Minibinder variants against dephospho-CoA kinase

The target is dephospho-CoA kinase from Pseudomonadota, the enzyme that completes coenzyme A synthesis. Its sequence: MPWLAGSCFCGATPCWPLTCSSPPSASETVLKVALTGGIGSGKTTVTNRFRELSVPVFDADEVSREITRTGESAVNRIAKHFGDSVILSDGSLDRPALREIVFKDPNARRRLEAILHPEIRKRMNHAAAHMSTPYGVFSIPLLIETDQQDSFDRVLVIEATQARRRQWIRSRSSLTHSQISAIFRSQASSQARRQSADDLLMNNGSITELYQQVDTLHGRYLMLAKELHS

The site is a largely helical surface that mixes nonpolar patches with charged side chains. Facing it is a three-helix minibinder of 78 residues, which starts as: MSPEDKRMFELHKEVLRERSKDAKSEEEYLRVVDKFGIEFMQIMYKLGYSEEEVEQAYLILLQAAYEVLQEVLARLAQ

Modelled complex:
């Protein structure tokens, strides 16, 4: 009985970059690096650099916008629970109207979260399962504040220096230095993020220095991913 | 400040006043601000606002928080 040629098994050793390769087994072959940071810390600059290094990036903010586009099932469920007052005449979500409702009413907020959280989680799990690279980056706003870090292998935190943060606030608002100091007497949230970090990127305003830190971490994550596989 | 920004500013002050009405110290008030800020940003992100939009809203929250701080300090000083 003749064997059929063309099975996907090419031999005892992996054949890279040959066309006959199996997808990775169902094991967790992708090292999951969570990326988070305080507001104004430079998350977008960092995710852009990882993408330039050919590292896949799952961005939870972009996914939230995608799942709430006109015609998505989540918008239909929002309309069912909140009524037509949160839907514009073209069928799109009235984001300011919905925001104001959930801002004032904790029960409304819980209903919205119950609709959206499962969809975001499904998209994240799907993305992780389809990454074929040694590691991937998951940009998650408020990761530490919402206690989500245990789902990841590494926690990467971006923090702006105190001077950079003050400059950012001052350049974009009318707040004075003394007013900023009065509001930010405690740095508990920044302290909690740093304490939870496996790796820390410090943003002093120099894009060159920030990129150098990312490139260094890239090498480290490739090494850690090799250790995961061995 | 845009009409939408002015409305957001007034709503932030309204919520901060209500949540801090029983605060007995400046430190208790600032904890209310931190908790509200996290909740507010979480809502904004889940509704699909961009990072820039959330940043602008956060700056408006800081301004509202400063104004309500002055009201709290005046109350505590009487």
């Amino acid at each position: 009985m003749p064997w059929l040629a063309g099975s996907c098994f090419c031999g005892a050793t992996p054949c890279w970059p040959l066309t006959c390769s199996s997808p990775p087994s169902a094991s967790e072959t992708v090292l999951k690096v969570a990326l988070t940071g305080g507001i104004g810390s430079g998350k977008t600059t960092v995710t852009n650099r990882f993408r330039e290094l050919s590292v896949p990036v799952f961005d939870a903010d972009e996914v939230s916008r995608e799942i709430t586009r006109t015609g998505e099932s989540a918008v239909n469920r929002i309309a069912k629970h909140f009524g037509d007052s949160v839907i514009l005449s073209d069928g799109s979500l009235d984001r300011p109207a919905l925001r104001e409702i959930v801002f004032k009413d904790p029960n409304a907020r819980r209903r919205l979260e119950a609709i959206l959280h499962p969809e975001i989680r499904k998209r994240m799990n799907h993305a992780a399962a389809h990454m074929s690279t040694p590691y991937g980056v998951f940009s998650i706003p408020l990761l530490i504040e919402t206690d989500q870090q245990d789902s990841f292998d590494r926690v990467l935190v971006i923090e702006a220096t105190q001077a950079r943060r003050r400059q950012w606030i001052r350049s974009r608002s009318s707040l004075t230095h003394s007013q900023i100091s009065a509001i930010f007497r405690s740095q508990a949230s920044s302290q909690a993020r740093r304490q939870s970090a496996d790796d820390l990127l410090m943003n002093n305003g120099s894009i060159t220095e920030l990129y150098q830190q990312v490139d260094t971490l890239h090498g480290r994550y490739l090494m850690l991913a090799k250790e995961l596989h061995s | 400040m845009s009409p939408e920004d002015k409305r957001m500013f007034e709503l932030h002050k309204e919520v901060l006043r209500e949540r801090s009405k029983d605060a007995k110290s400046e430190e208790e008030y600032l904890r209310v601000v931190d908790k509200f800020g996290i909740e507010f940003m979480q809502i904004m992100y889940k509704l699909g606002y961009s990072e820039e939009e959330v940043e602008q809203a956060y700056l408006i929250l800081l301004q509202a928080a400063y104004e309500v701080l002055q009201e709290v300090l005046a109350r505590l000083a009487q």

All structures and outcomes here come from computation, not measurement. Each round mutates the incumbent, the best design so far, and its mutations carry forward only if the variant beats it.

Briefly: what does E26N/L59V do to predicted binding, when binder E26 pairs with target R185 and L59 rests on target W168, I169 and R172? No real effect. N26 has no steady partner, and V59 trades target I169 for S173, suggesting that the salt bridge is dispensable.

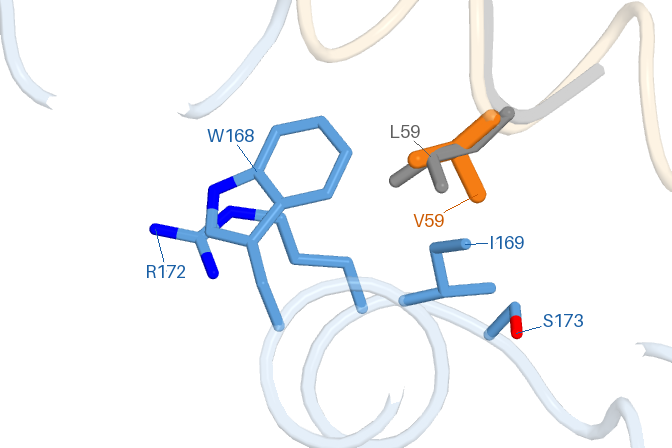
L59V beside target W168, I169, R172 and S173, with the old side chain gray, the new one orange and the target blue. Each close-up shows one of several predicted models, with close polar atoms joined by dashes; some don't hold up in repeat predictions, and the text doesn't count them.

Does E26Q/E55M raise predicted binding, given that E26 pairs with target R185 and E55 lies against target I39 and W168? It doesn't; the prediction is flat. Q26 hydrogen-bonds to the backbone of target A182. M55 keeps both neighbors and adds target G40, so packing here seems not to require a charge.

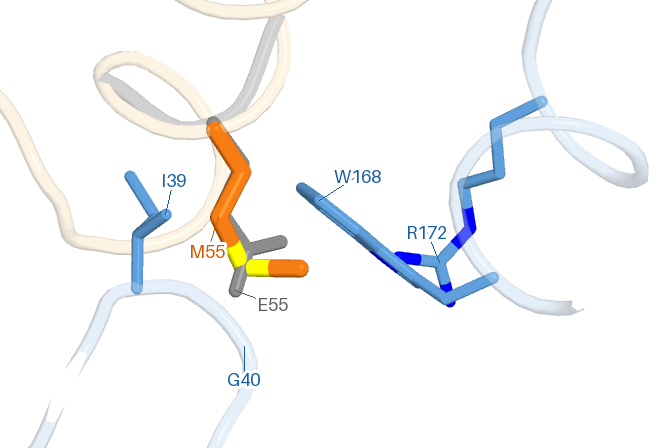
E55M with target I39, G40, W168 and R172.

Is L47R/E52M an upgrade for predicted binding, where L47 nestles among target L98, R99 and L112 with a backbone hydrogen bond to R95, and binder E52 has no steady partner? No, it's a downgrade. R47 retains only L112, M52 stays unengaged, and binder I43 loses target V102. A charge probably sits badly in this largely nonpolar pocket, though neither mutation is tested alone.

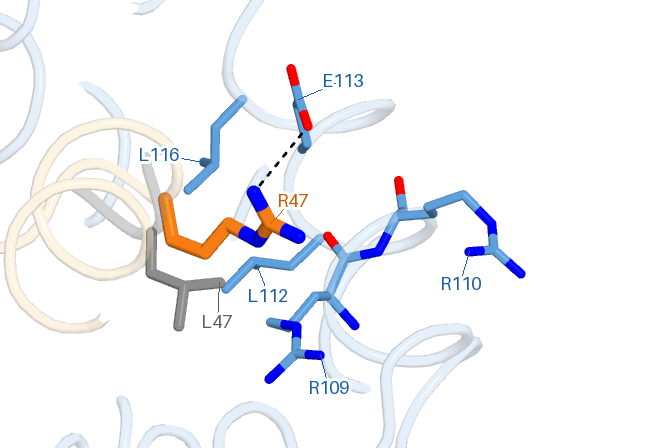
L47R near target R109, L112, E113 and L116, with the old binder overlaid on the new pose.

Does K46V/Y66H hold the target more tightly, when K46 only grazes target S64, E113, L116 and H117, and Y66 leans on target Q179 and I183? Seemingly not; its modelled grip stays similar. V46 settles against L116, H66 keeps only Q179, and binder L30 loses I183. Gains and losses may cancel.

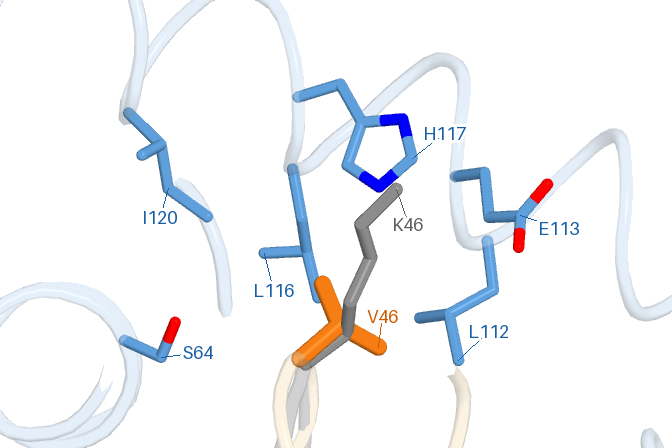
K46V among target S64, E113, L116 and H117.

Briefly: what does I43T/K46D do to predicted binding, with I43 touching target V102 and R109 and binder K46 hardly engaged? Improves it, making this the incumbent. T43 meets target V102 and F103, D46 hydrogen-bonds to target H117, and binder M8 reaches target R99. The new bond may outweigh repulsion between D46 and nearby target E113, but the credit belongs to the pair.

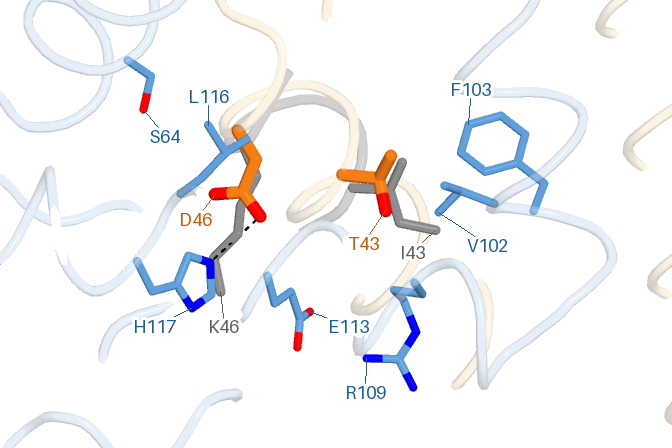
K46D and I43T with target V102, F103, R109, E113 and H117.

Does Y49Q/E55Y raise predicted binding, where Y49 touches target R95 and hydrogen-bonds to R99, and E55 meets target I39 and W168? It doesn't; the result is level. Both replacements preserve those contacts, which may explain the tie. Elsewhere, binder E52 gains a salt bridge to target R172, while binder M8, L11 and M41 lose some packing.

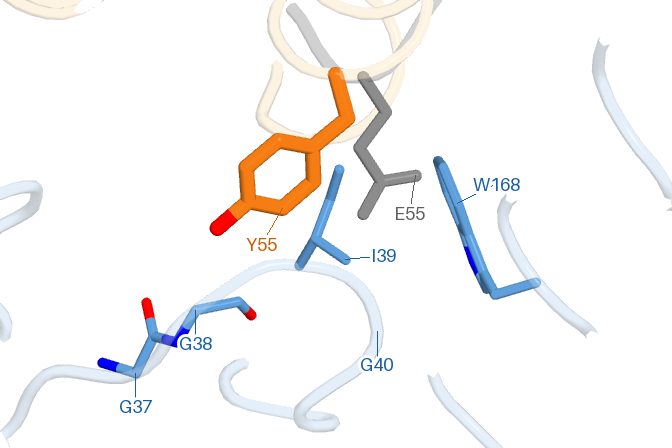
E55Y beside target I39, G40 and W168.

Is E26D/Y45R an upgrade for predicted binding, given that E26 pairs with target R185 and Y45 lies against target D61, P141 and L142? No, it's a sideways move. D26 keeps the salt bridge. R45 forms one with D61 but leaves L142 and sits near the positive target K43, plausibly an even trade.

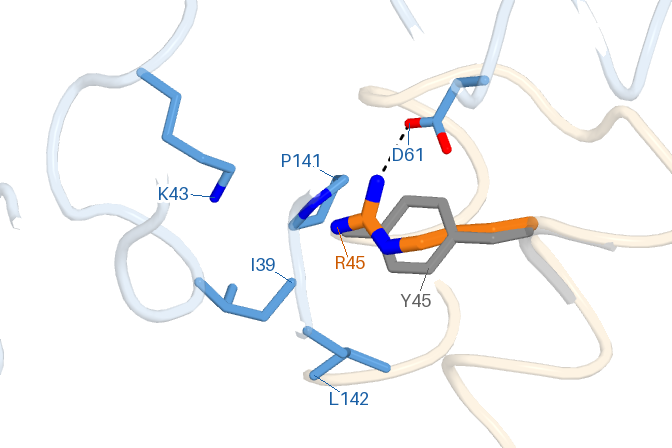
Y45R with target K43, D61, P141 and L142.

Does L11V/F40M hold on more tightly, when L11 touches target E100, F103 and K104, and binder F40 also meets F103? Seemingly yes, by prediction, and it becomes the incumbent. Both new residues keep the same partners, while binder V15 gains target F103 and binder T43 gains target R99. Smaller or more flexible side chains may let the helices settle around F103, although binder R7 now approaches the like-charged K104.

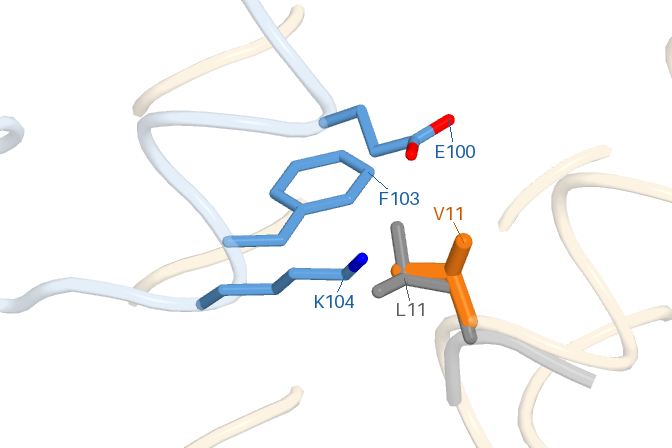
L11V against target E100, F103 and K104.

Briefly: what does L47F/L62Y do to predicted binding, with L47 in the pocket of target L98, R99 and L112, and L62 on target I169 and I183? Impairs it. F47 keeps its partners and Y62 swaps I169 for target L175. Binder T43 loses target R99 and binder Y58 loses target W168, so one or both bulky rings may displace neighboring contacts.

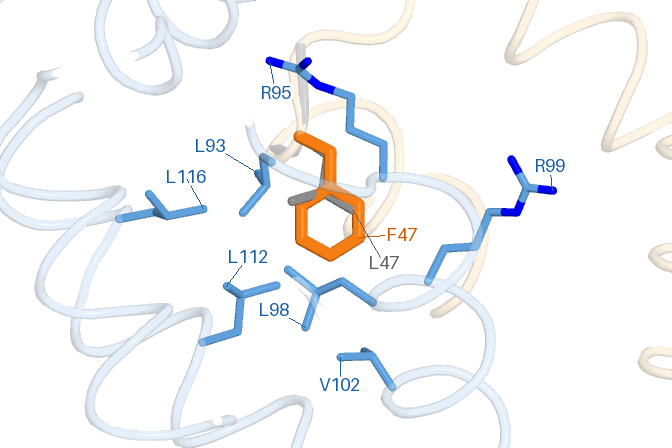
L47F among target R95, L98, R99 and L112.

Does Y58F/Q63K raise predicted binding, where Y58 rests on target I39 and W168, and Q63 on target L175? It doesn't; little changes. F58 keeps both partners and adds target F184, while K63 merely brushes L175. The ring at binder position 58 appears able to pack without its hydroxyl.

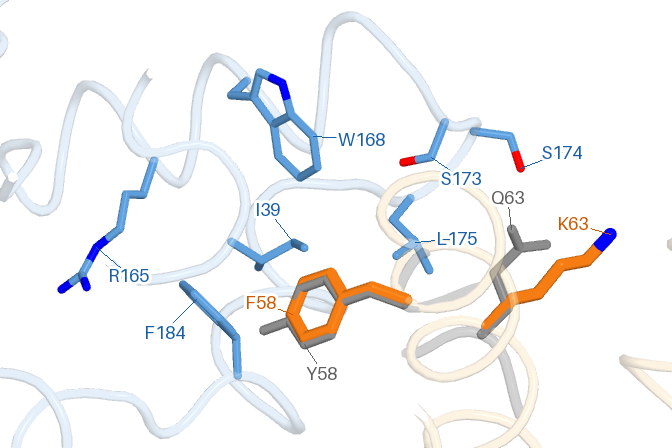
Y58F and Q63K with target I39, W168, L175 and F184.

Is E55A/L62K an upgrade for predicted binding, now that E55 pairs with target R172 besides touching I39 and W168, and L62 meets target I169 and I183? No, it's a step sideways. A55 keeps the packing, and binder E52 takes over the salt bridge. K62 lies along target I183 and F184 and hydrogen-bonds to the I183 backbone, perhaps making up for the lost leucine.

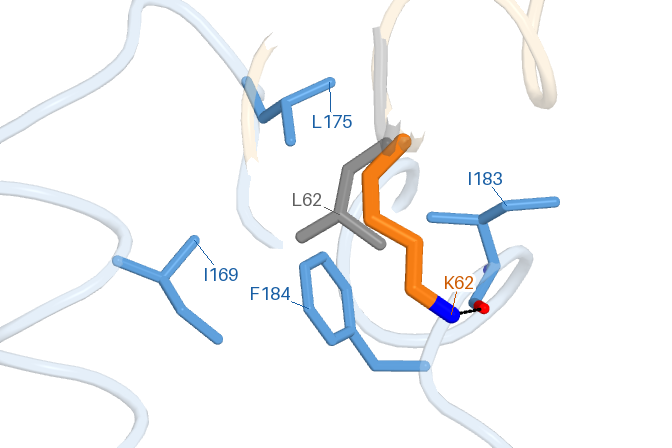
L62K beside target I169, L175, I183 and F184.

Does E51Q/E67Q grip more tightly, when E51 pairs with target K43 close to the acidic target D61, and binder E67 has no lasting contact? Seemingly not; the computed hold is similar. Q51 only skims the target and Q67 stays free. Removing the charge at 51 probably sheds an attraction and a repulsion together.

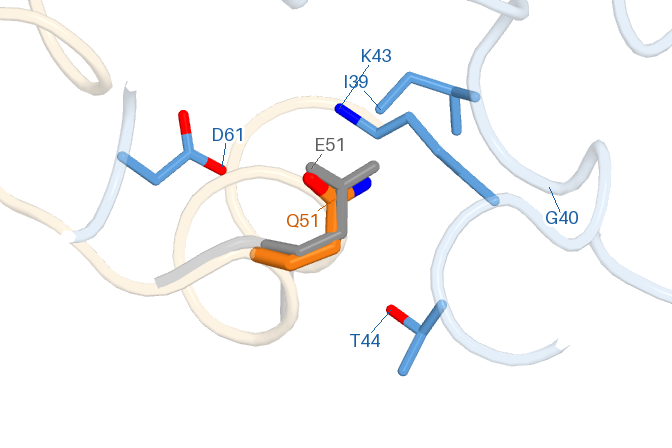
E51Q near target I39, K43, T44 and D61.

Briefly: what does E14R/E55F do to predicted binding, with E14 paired to target K104 and E55 engaging target I39, W168 and R172? No clear effect. R14 now faces a like charge, and F55 keeps I39 and W168 without the salt bridge. Neither ion pair looks essential.

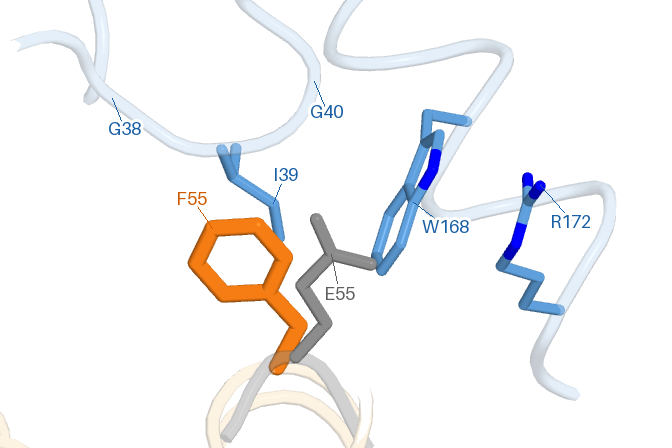
E55F with target I39, W168 and R172.

Does H12F/R19V raise predicted binding, where H12 leans on target F103 and R19 just skims target F103 and P106? It doesn't; the prediction stays flat. F12 still meets F103, and V19 has no steady partner. One ring apparently substitutes for another.

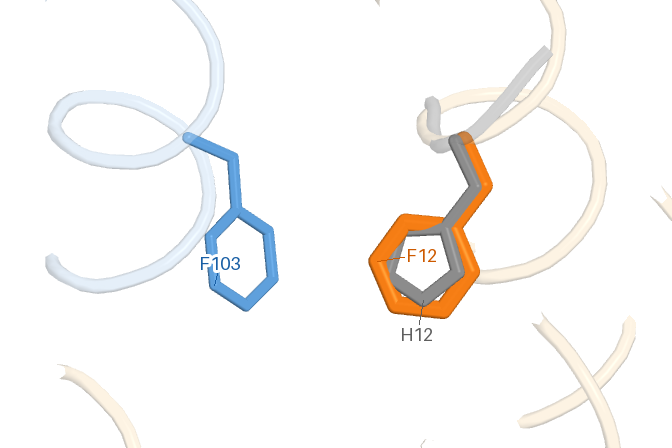
H12F beside target F103.

Is M40L/Y49E an upgrade for predicted binding, given that M40 touches target F103 and Y49 rests on target R95 and R99, hydrogen-bonding to the latter? No, it's a downgrade. Both keep their partners, and E49 even forms a salt bridge with R99. However, binder M8 loses R99 and binder V11 loses target F103 and K104. The first helix may be seated less well, but other contacts are gained and the cause is unclear.

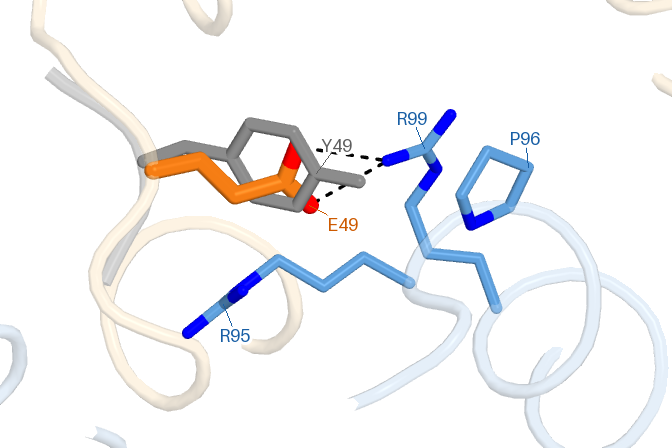
Y49E with target R95, P96 and R99.

Does L30D/L47I hold on more tightly, when L30 touches target I183 and R185, and L47 sits among target L98, R99 and L112? Seemingly not; its predicted grip is much the same. D30 only grazes R185, while I47 keeps the pocket contacts and the backbone bond to target R95. Isoleucine probably fits because it matches leucine in size and nonpolar character.

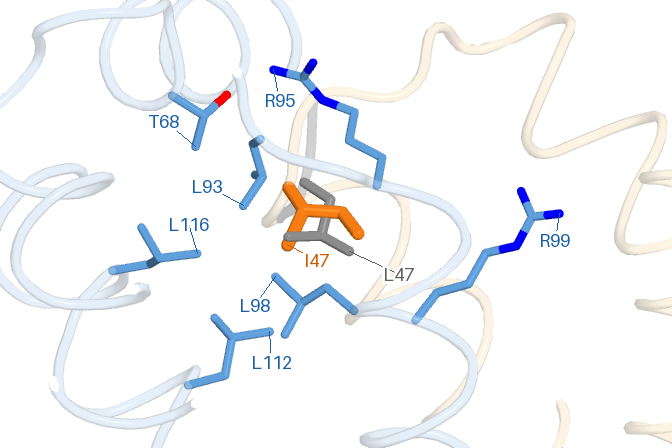
L47I among target R95, L98, R99 and L112.

Which design comes out best? The one carrying I43T/K46D and L11V/F40M, predicted to bind far better than the start, with a confidently modelled interface: MSPEDKRMFEVHKEVLRERSKDAKSEEEYLRVVDKFGIEMMQTMYDLGYSEEEVEQAYLILLQAAYEVLQEVLARLAQ

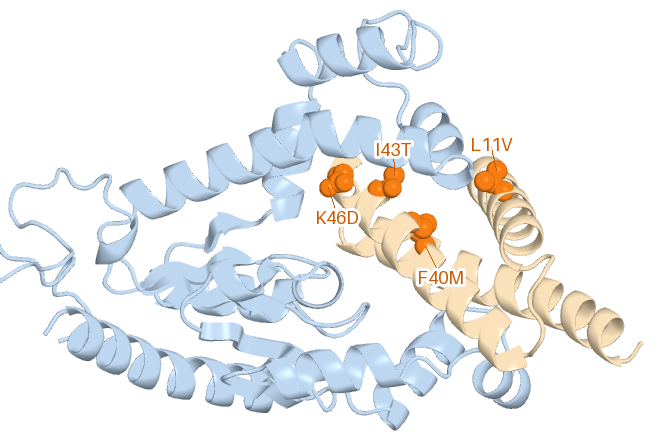
The final complex, with the target pale blue, the binder pale orange and side chains that differ from the start as orange spheres.

What does this target want from a binder? The predictions favor a medium-sized aliphatic side chain, leucine or isoleucine, at binder position 47, in the pocket of target L98, R99 and L112. Around target F103, they favor binder V11 with M40, and accept histidine or phenylalanine at 12. They also favor the compact, polar binder pair T43 and D46, facing target V102 and H117 respectively. Both winning pairs are supported only as pairs.

Across the site, binder Y58, L59 and L62 cover the nonpolar patch of target I39, W168, I169 and I183, where phenylalanine, valine and lysine, respectively, are also accepted. Binder position 55 tolerates anything tried from alanine to aromatics, and the salt bridges from binder positions 14, 26, 51 and 55 appear optional.

The predictions disfavor the variants with arginine at 47, with large rings at both 47 and 62, or with L40 and E49 together. Overall, they suggest protecting the fit around target L98, R99 and F103 ahead of adding salt bridges.